# A minibinder for a Lentisphaerota STAS domain protein

The target is a STAS domain-containing protein from Lentisphaerota, possibly represented here by just one domain. Its binding site is mostly helical, with some loop residues, and mixes hydrophobic and charged side chains. The binder is an 82-residue miniprotein that meets it mainly with beta strands.

Target sequence: MKESDLLISHRDGVYFVKVCGRANFEYAVPLRELAMTLDHFKCVRMDMSECLAMDSTFMGVLSMIGLKAKKTGAQVELANASDFLTKLLRDLGVVKLFDFVTGDNSVGTAEYNQAGRKSDLLTTAETVTEAHETLVRADEANADKFDQVIEFTKQDVERLRKKKEEDRKGK

Starting binder: DALEFVLEKVAEAISAGESRREYYEVDEEADEDDIEEIEEAVEDLDDVLSFNYYLTDDEGRWRIFVVNDRHTLTFTFRRSRR

The predicted pose of the binder on its target:
């Protein structure tokens, strides 16, 4: 199952995102990059028709987009999400951030650009931390669920930042 | 093996009846295919909300989180070379 994919297209304030396979931390990083660049957007449409699974890091980043959309009056549409995927989002208390739609929402493959799969250790740990803090922010019930995840990932971030600083100084 | 250990601890946590926060530094190696096998097996279990993993350092240790409503289990494995 190494053939997961994340495809992104943008047209007239609408971002089209297609999720293929297992959406994990490797694709949460480029999705977070999108979330950080979103400023004046009308909609993010997520094509979930070929998505098999999501981890909580990916759902946390997706929730960052959902919270930003709610704040600015934009929409996040999840197209053709399976009952399984919908249950995952509901169990984390974030289903309310999204509009679930069905039907042909596809965009031609040629219109998509493949998101990078780059996986820097520090960036990955930072993304996991922020994603889970976002899930806690979206629903307080998540605090007890992810307190250990956040604790360990913050420790990993601190250690990786120190190493990066030491490498910069030539140690 | 790594799969058997993780499944054993997850099963124990599901049956325990109380909240648990447990951490295991496992004296076994795992490659990415092993982690994916663990992921698939754990996702088949009832009540698992989330499975997350990543590499924690350049020497390559896996950190794995298995989360449900009542417990969080954290595992650390050394990354094996093919």

All structures and outcomes are computed rather than measured, with each effect inferred by comparing predicted interfaces. Each step alters the template, meaning the best binder so far.

## Step 1: p.Ser50Asn and p.Asp57Ala

As a result of p.Ser50Asn and p.Asp57Ala, predicted affinity falls sharply. On binder strand 3, Asn50 keeps the serine's hydrogen bonds to target Ser56. In the following loop, Ala57 packs against target Arg159 and Leu160, while binder Thr56 loses its backbone hydrogen bond to Arg159. Either change could be responsible, and neither is kept.

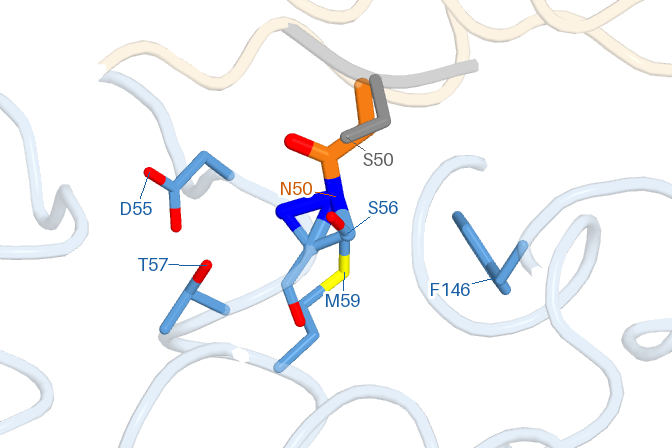
p.Ser50Asn near target Asp55, Ser56 and Thr57, with the old side chain gray, the new one orange and target residues blue. Throughout, dashed lines are the polar contacts of just the one model drawn; some don't hold up in repeat predictions, and the text doesn't count them.

## Step 2: p.Glu32Gln, p.Asp33Ser and p.Glu39Gln

The variant with p.Glu32Gln, p.Asp33Ser and p.Glu39Gln is predicted to bind better. All three remove negative charge from binder helix 2. Glu32 sits close to the like-charged target Glu26, whereas Gln32 hydrogen-bonds to it. Ser33 makes no stable contact, and Gln39 only grazes target Arg22. Relief of repulsion is a plausible explanation, though no change is tested alone. This variant becomes the template.

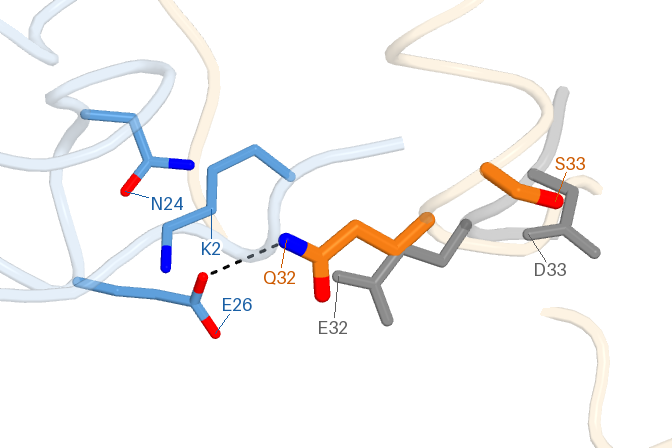
p.Glu32Gln and p.Asp33Ser with target Lys2, Asn24 and Glu26.

## Step 3: p.Asp57Ala

With p.Asp57Ala in place, the binder is predicted to fall far short of the template. Here binder Asp57 forms a salt bridge with target Arg159, which alanine exchanges for packing on target Asp156, Arg159 and Leu160. Binder Thr56 also loses its bond to Arg159, and binder Asp58 its salt bridge with target Lys163. The aspartate probably helps position the whole loop, and it stays.

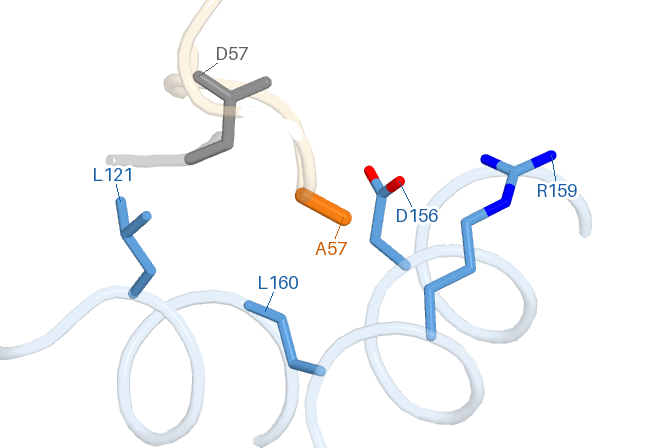
p.Asp57Ala beside target Asp156, Arg159 and Leu160.

## Step 4: p.Glu43Met and p.Asn52Leu

Together, p.Glu43Met and p.Asn52Leu are a predicted gain for binding. On helix 2, Met43 gives up a salt bridge with target Arg22 and just brushes target Leu88. On strand 3, Leu52 drops the asparagine's hydrogen bonds to target Ser56 and Thr57, stays against target Asp55 and reaches target Val149. Hydrophobic packing may outweigh the lost polar contacts, but the credit cannot be divided. Both changes enter the template.

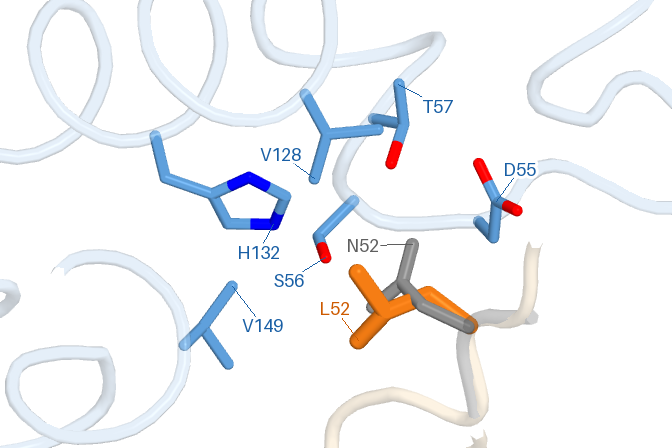
p.Asn52Leu among target Asp55, Ser56, Thr57 and Val149.

## Step 5: p.Glu22Lys and p.Phe65Ile

Compared with the template, p.Glu22Lys plus p.Phe65Ile gives much worse predicted binding. On strand 1, Lys22 loses the glutamate's marginal contact with target Gln148. On strand 4, Phe65 lies against target Val149 and Phe152, but the smaller Ile65 reaches only Val149. Lost aromatic packing is a likely cost, although the charge reversal may contribute. The template is unchanged.

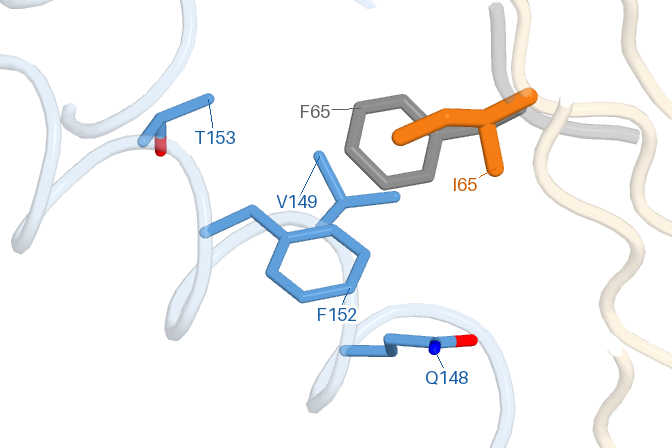
p.Phe65Ile facing target Val149 and Phe152.

## Step 6: p.Arg20Asn, p.Asp57Ala and p.Asp69Glu

When p.Arg20Asn, p.Asp57Ala and p.Asp69Glu are present, the binder's predicted hold loosens greatly. Binder position 20 has no stable contact either way, and Glu69 preserves a loop salt bridge with target Lys145. Ala57 again settles against the target helix, while binder Tyr54 loses its packing on target Phe25, Thr124 and Val128. Step 3 makes the alanine the main suspect. All three are discarded.

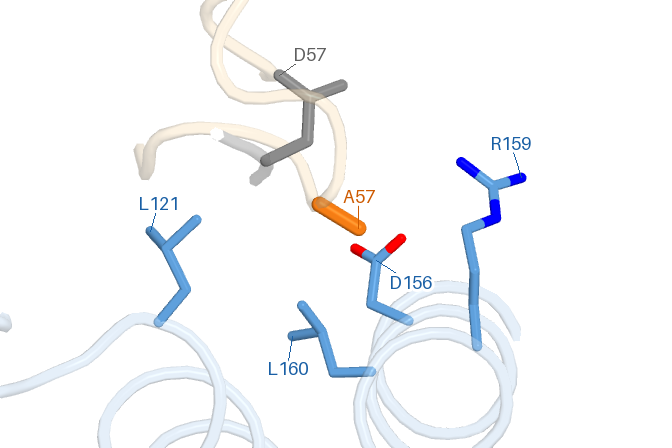
p.Asp57Ala with target Leu121, Asp156, Arg159 and Leu160.

## Step 7: p.Tyr54Arg

As a result of p.Tyr54Arg, predicted affinity drops steeply. Binder Tyr54, on strand 3, packs against target Phe25, Thr124, Val128 and Thr153 and hydrogen-bonds to target Asp156. The arginine variant cannot be placed reliably, so its contacts are unknown. A flexible, charged side chain presumably substitutes poorly for a ring in these largely uncharged surroundings. Tyrosine stays.

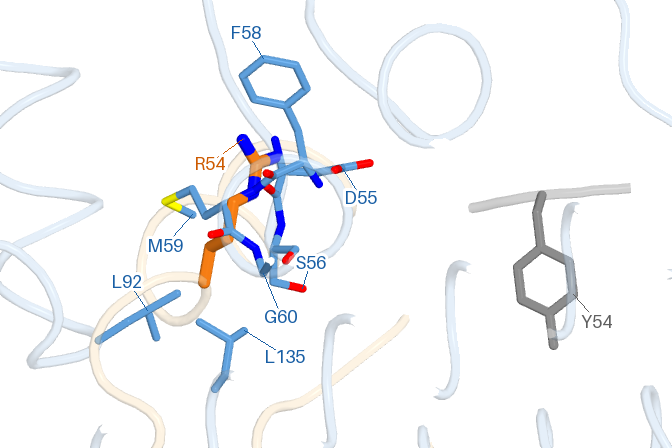
p.Tyr54Arg laid onto the template's pose, with target Asp55, Ser56, Met59 and Leu92.

## Step 8: p.Ser50Asn

The p.Ser50Asn variant is predicted to bind far worse. Binder Ser50 hydrogen-bonds to the backbone and side chain of target Ser56, whereas asparagine leaves the complex without a dependable model. This change is enough by itself to do the damage, perhaps because the larger amide fits a close approach poorly. Serine is retained.

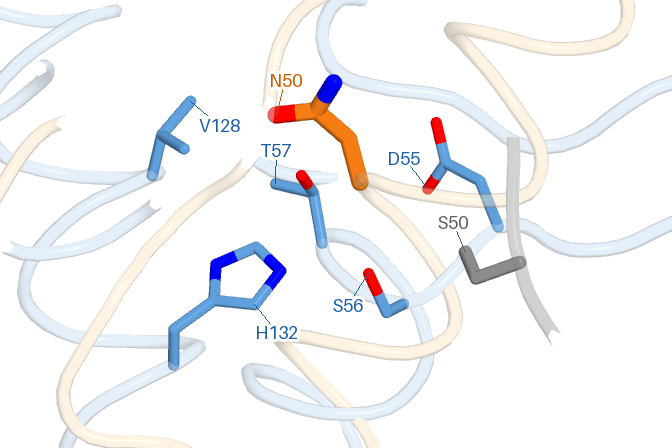
p.Ser50Asn laid onto the template's pose, near target Asp55, Ser56 and Thr57.

## Step 9: p.Ser50Ala and p.Tyr54Asn

With p.Ser50Ala and p.Tyr54Asn in place, the binder is expected to underperform the template badly. No trustworthy binding arrangement emerges. Ala50 lacks the hydroxyl that bonds to target Ser56, and Asn54 lacks the ring that packs on target Phe25 and Val128. Either loss might suffice, and the pair is dropped.

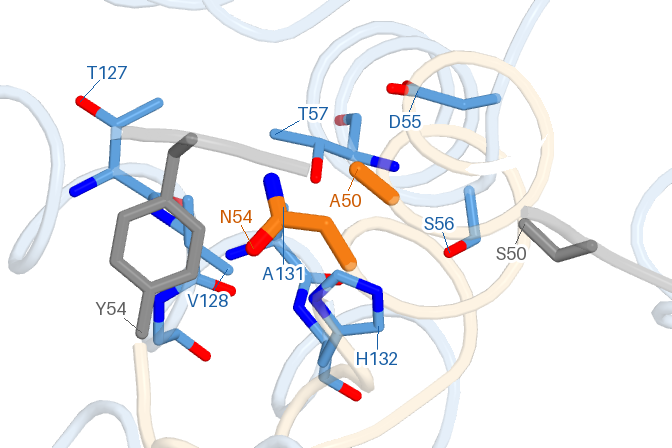
p.Ser50Ala and p.Tyr54Asn laid onto the template's pose, with target Ser56, Val128 and His132.

## Step 10: p.Thr56Ala

In the prediction, p.Thr56Ala makes little difference to binding. This binder loop residue hydrogen-bonds to target Arg159 through its backbone, and alanine does the same, which probably explains the tolerance. The template keeps threonine.

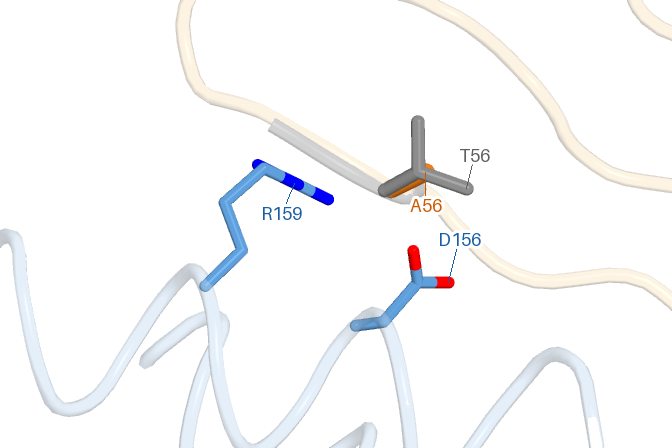
p.Thr56Ala beside target Asp156 and Arg159.

## Step 11: p.Leu49Ile and p.Asp57Ala

Against the template, p.Leu49Ile with p.Asp57Ala comes out far worse in predicted binding. On strand 3, Ile49 retains packing on target Asp91 and Lys145 and adds target Leu92. Ala57 rests on target Asp156 and Leu160, while the binder loses the Thr56 bond to target Arg159 and the Asp69 salt bridge with target Lys145. Since the alanine is harmful alone, the isoleucine's effect remains open. Neither is kept.

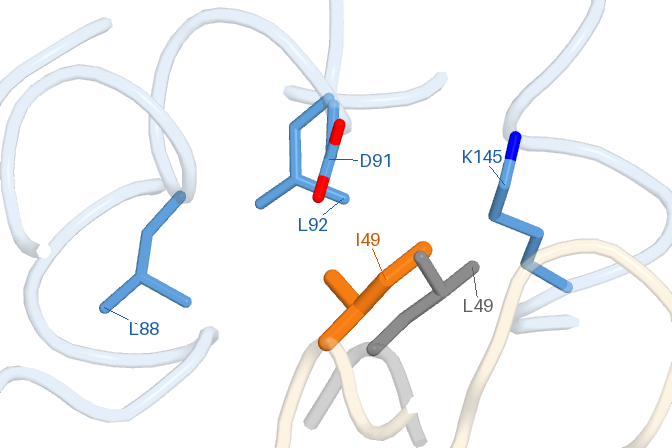
p.Leu49Ile among target Leu88, Asp91, Leu92 and Lys145.

## Step 12: p.Ser50Asn and p.Asp57Ala

Provided p.Ser50Asn and p.Asp57Ala are present, the binder's hold is predicted to weaken severely. This repeats step 1 on the current template, where binder Ser50 bonds to target Ser56 and binder Asp57 only skims target Leu121 and Arg159. This time the variant's position is too uncertain to assign contacts. The result agrees with each change's separate effect, and the template stands.

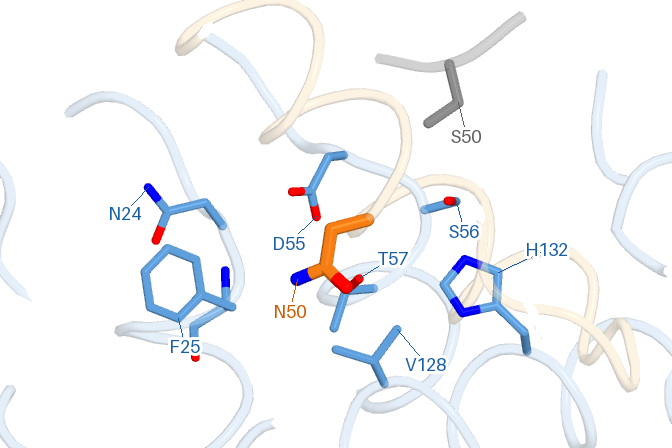
p.Ser50Asn laid onto the template's pose, with target Phe25, Asp55, Ser56 and Thr57.

## Step 13: p.Phe51Tyr and p.Leu52His

As a result of p.Phe51Tyr and p.Leu52His, modelled affinity decreases greatly. Binder position 51 hardly meets target Asp55 with either ring. His52 keeps the leucine's packing, adds target His132 and hydrogen-bonds to target Ser56, while binder Asp69 loses its salt bridge. The local contacts do not explain the decline, though a polar ring may suit target Val149 less well than leucine. Both changes are rejected.

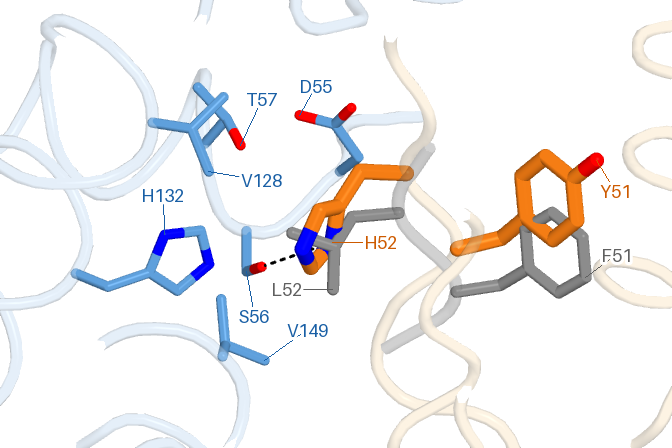
p.Phe51Tyr and p.Leu52His near target Asp55, Ser56, His132 and Val149.

## Step 14: p.Glu40Val and p.Val67Ile

The variant carrying p.Glu40Val and p.Val67Ile is expected to bind much worse. On helix 2, Val40 loses a faint contact with target Arg22. On strand 4, Ile67 keeps target Phe146 but no longer packs on target Lys145, whose salt bridge with binder Asp69 also disappears. The extra bulk may disturb this patch, but its effect is not isolated. The template remains.

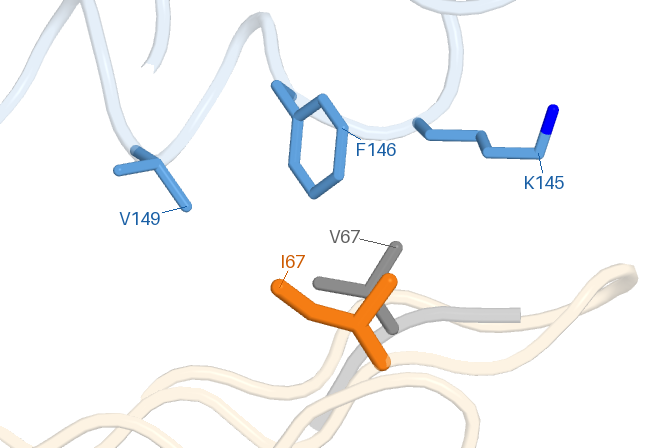
p.Val67Ile facing target Lys145, Phe146 and Val149.

## Step 15: p.Thr72Val

With p.Thr72Val in place, the binder is predicted to outperform the template. On strand 5, valine keeps the threonine's packing on target Gln148 but cannot hydrogen-bond to the backbone of target Lys145. Elsewhere, binder Glu36 and Gln39 gain hydrogen bonds to target Asn24, while binder Tyr53 loses its bond to Asn24 and binder Thr74 its bond to Gln148. A similarly shaped nonpolar side chain may let the binder seat more favorably, though the local contacts alone do not explain the gain. This becomes the template.

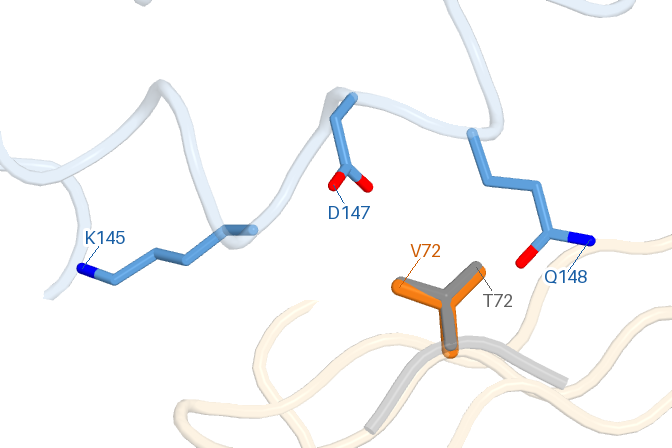
p.Thr72Val beside target Lys145, Asp147 and Gln148.

## Step 16: p.Ser50Asn

On this template, p.Ser50Asn is a large predicted loss for binding. Asn50 packs on target Ser56 and Phe146 but lacks the serine's hydrogen bonds, and binder Glu36 and Gln39 release target Asn24. Asparagine keeps the bonds to Ser56 in step 1, so poor fit may matter more than bonding ability. Serine stays.

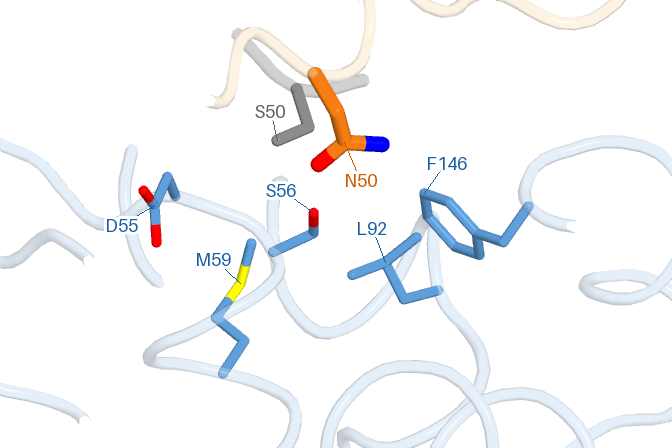
p.Ser50Asn near target Ser56, Met59, Leu92 and Phe146.

## Step 17: p.Arg20Asn and p.Glu36Asp

Relative to the template, p.Arg20Asn with p.Glu36Asp yields far weaker predicted binding. Binder position 20 again has no stable target contact. On helix 2, the shorter Asp36 packs on target Arg22 instead of bonding to target Asn24, and binder Gln32 and Gln39 lose their hydrogen bonds too. Reduced reach could be the cause, but p.Arg20Asn is never tested alone. Neither is adopted.

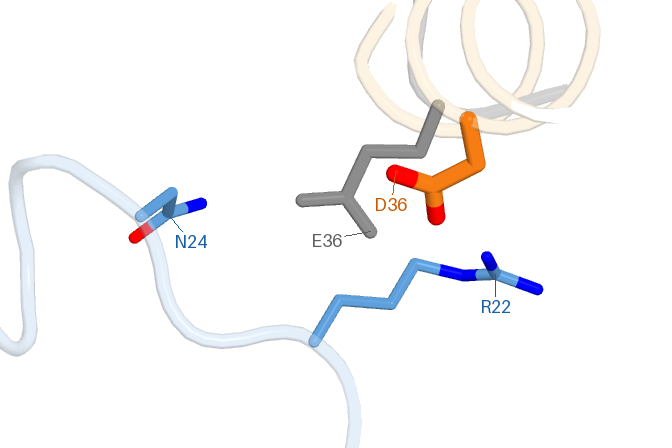
p.Glu36Asp with target Arg22 and Asn24.

## The resulting design

The best design comes from step 15 and carries p.Glu32Gln, p.Asp33Ser, p.Glu39Gln, p.Glu43Met, p.Asn52Leu and p.Thr72Val. It is predicted to bind far better than the starting binder, with a confidently modelled interface.

Final binder: DALEFVLEKVAEAISAGESRREYYEVDEEADQSDIEEIQEAVMDLDDVLSFLYYLTDDEGRWRIFVVNDRHVLTFTFRRSRR

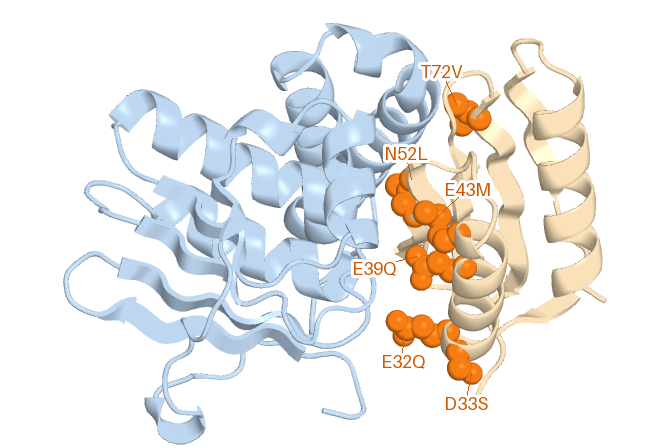
The whole final complex, with the target pale blue, the binder pale orange and side chains that differ from the start as orange spheres.

## What the target wants

On strand 3, the predictions favor a small hydroxyl at binder position 50 against target Ser56, and tyrosine at 54 to combine ring packing with a bond to target Asp156. They also favor aspartate at binder position 57, near target Arg159, even where its direct contact is slight. Nonpolar valine is preferred to threonine at 72, against target Gln148.

Evidence from combined changes supports binder Leu52 and Phe65 over target Val149, with Phe65 also covering Phe152, and binder Val67 against target Lys145 and Phe146. On helix 2, it favors neutral Gln32 opposite target Glu26 and the reach of Glu36 toward target Asn24. Salt bridges from binder Arg21, Glu40, Asp58, Arg63 and Asp69 complete the modelled interface.

The clearest changes to avoid are p.Ser50Asn, p.Tyr54Arg and p.Asp57Ala, each predicted to weaken binding greatly on its own. Binder position 56, which bonds through its backbone, tolerates alanine.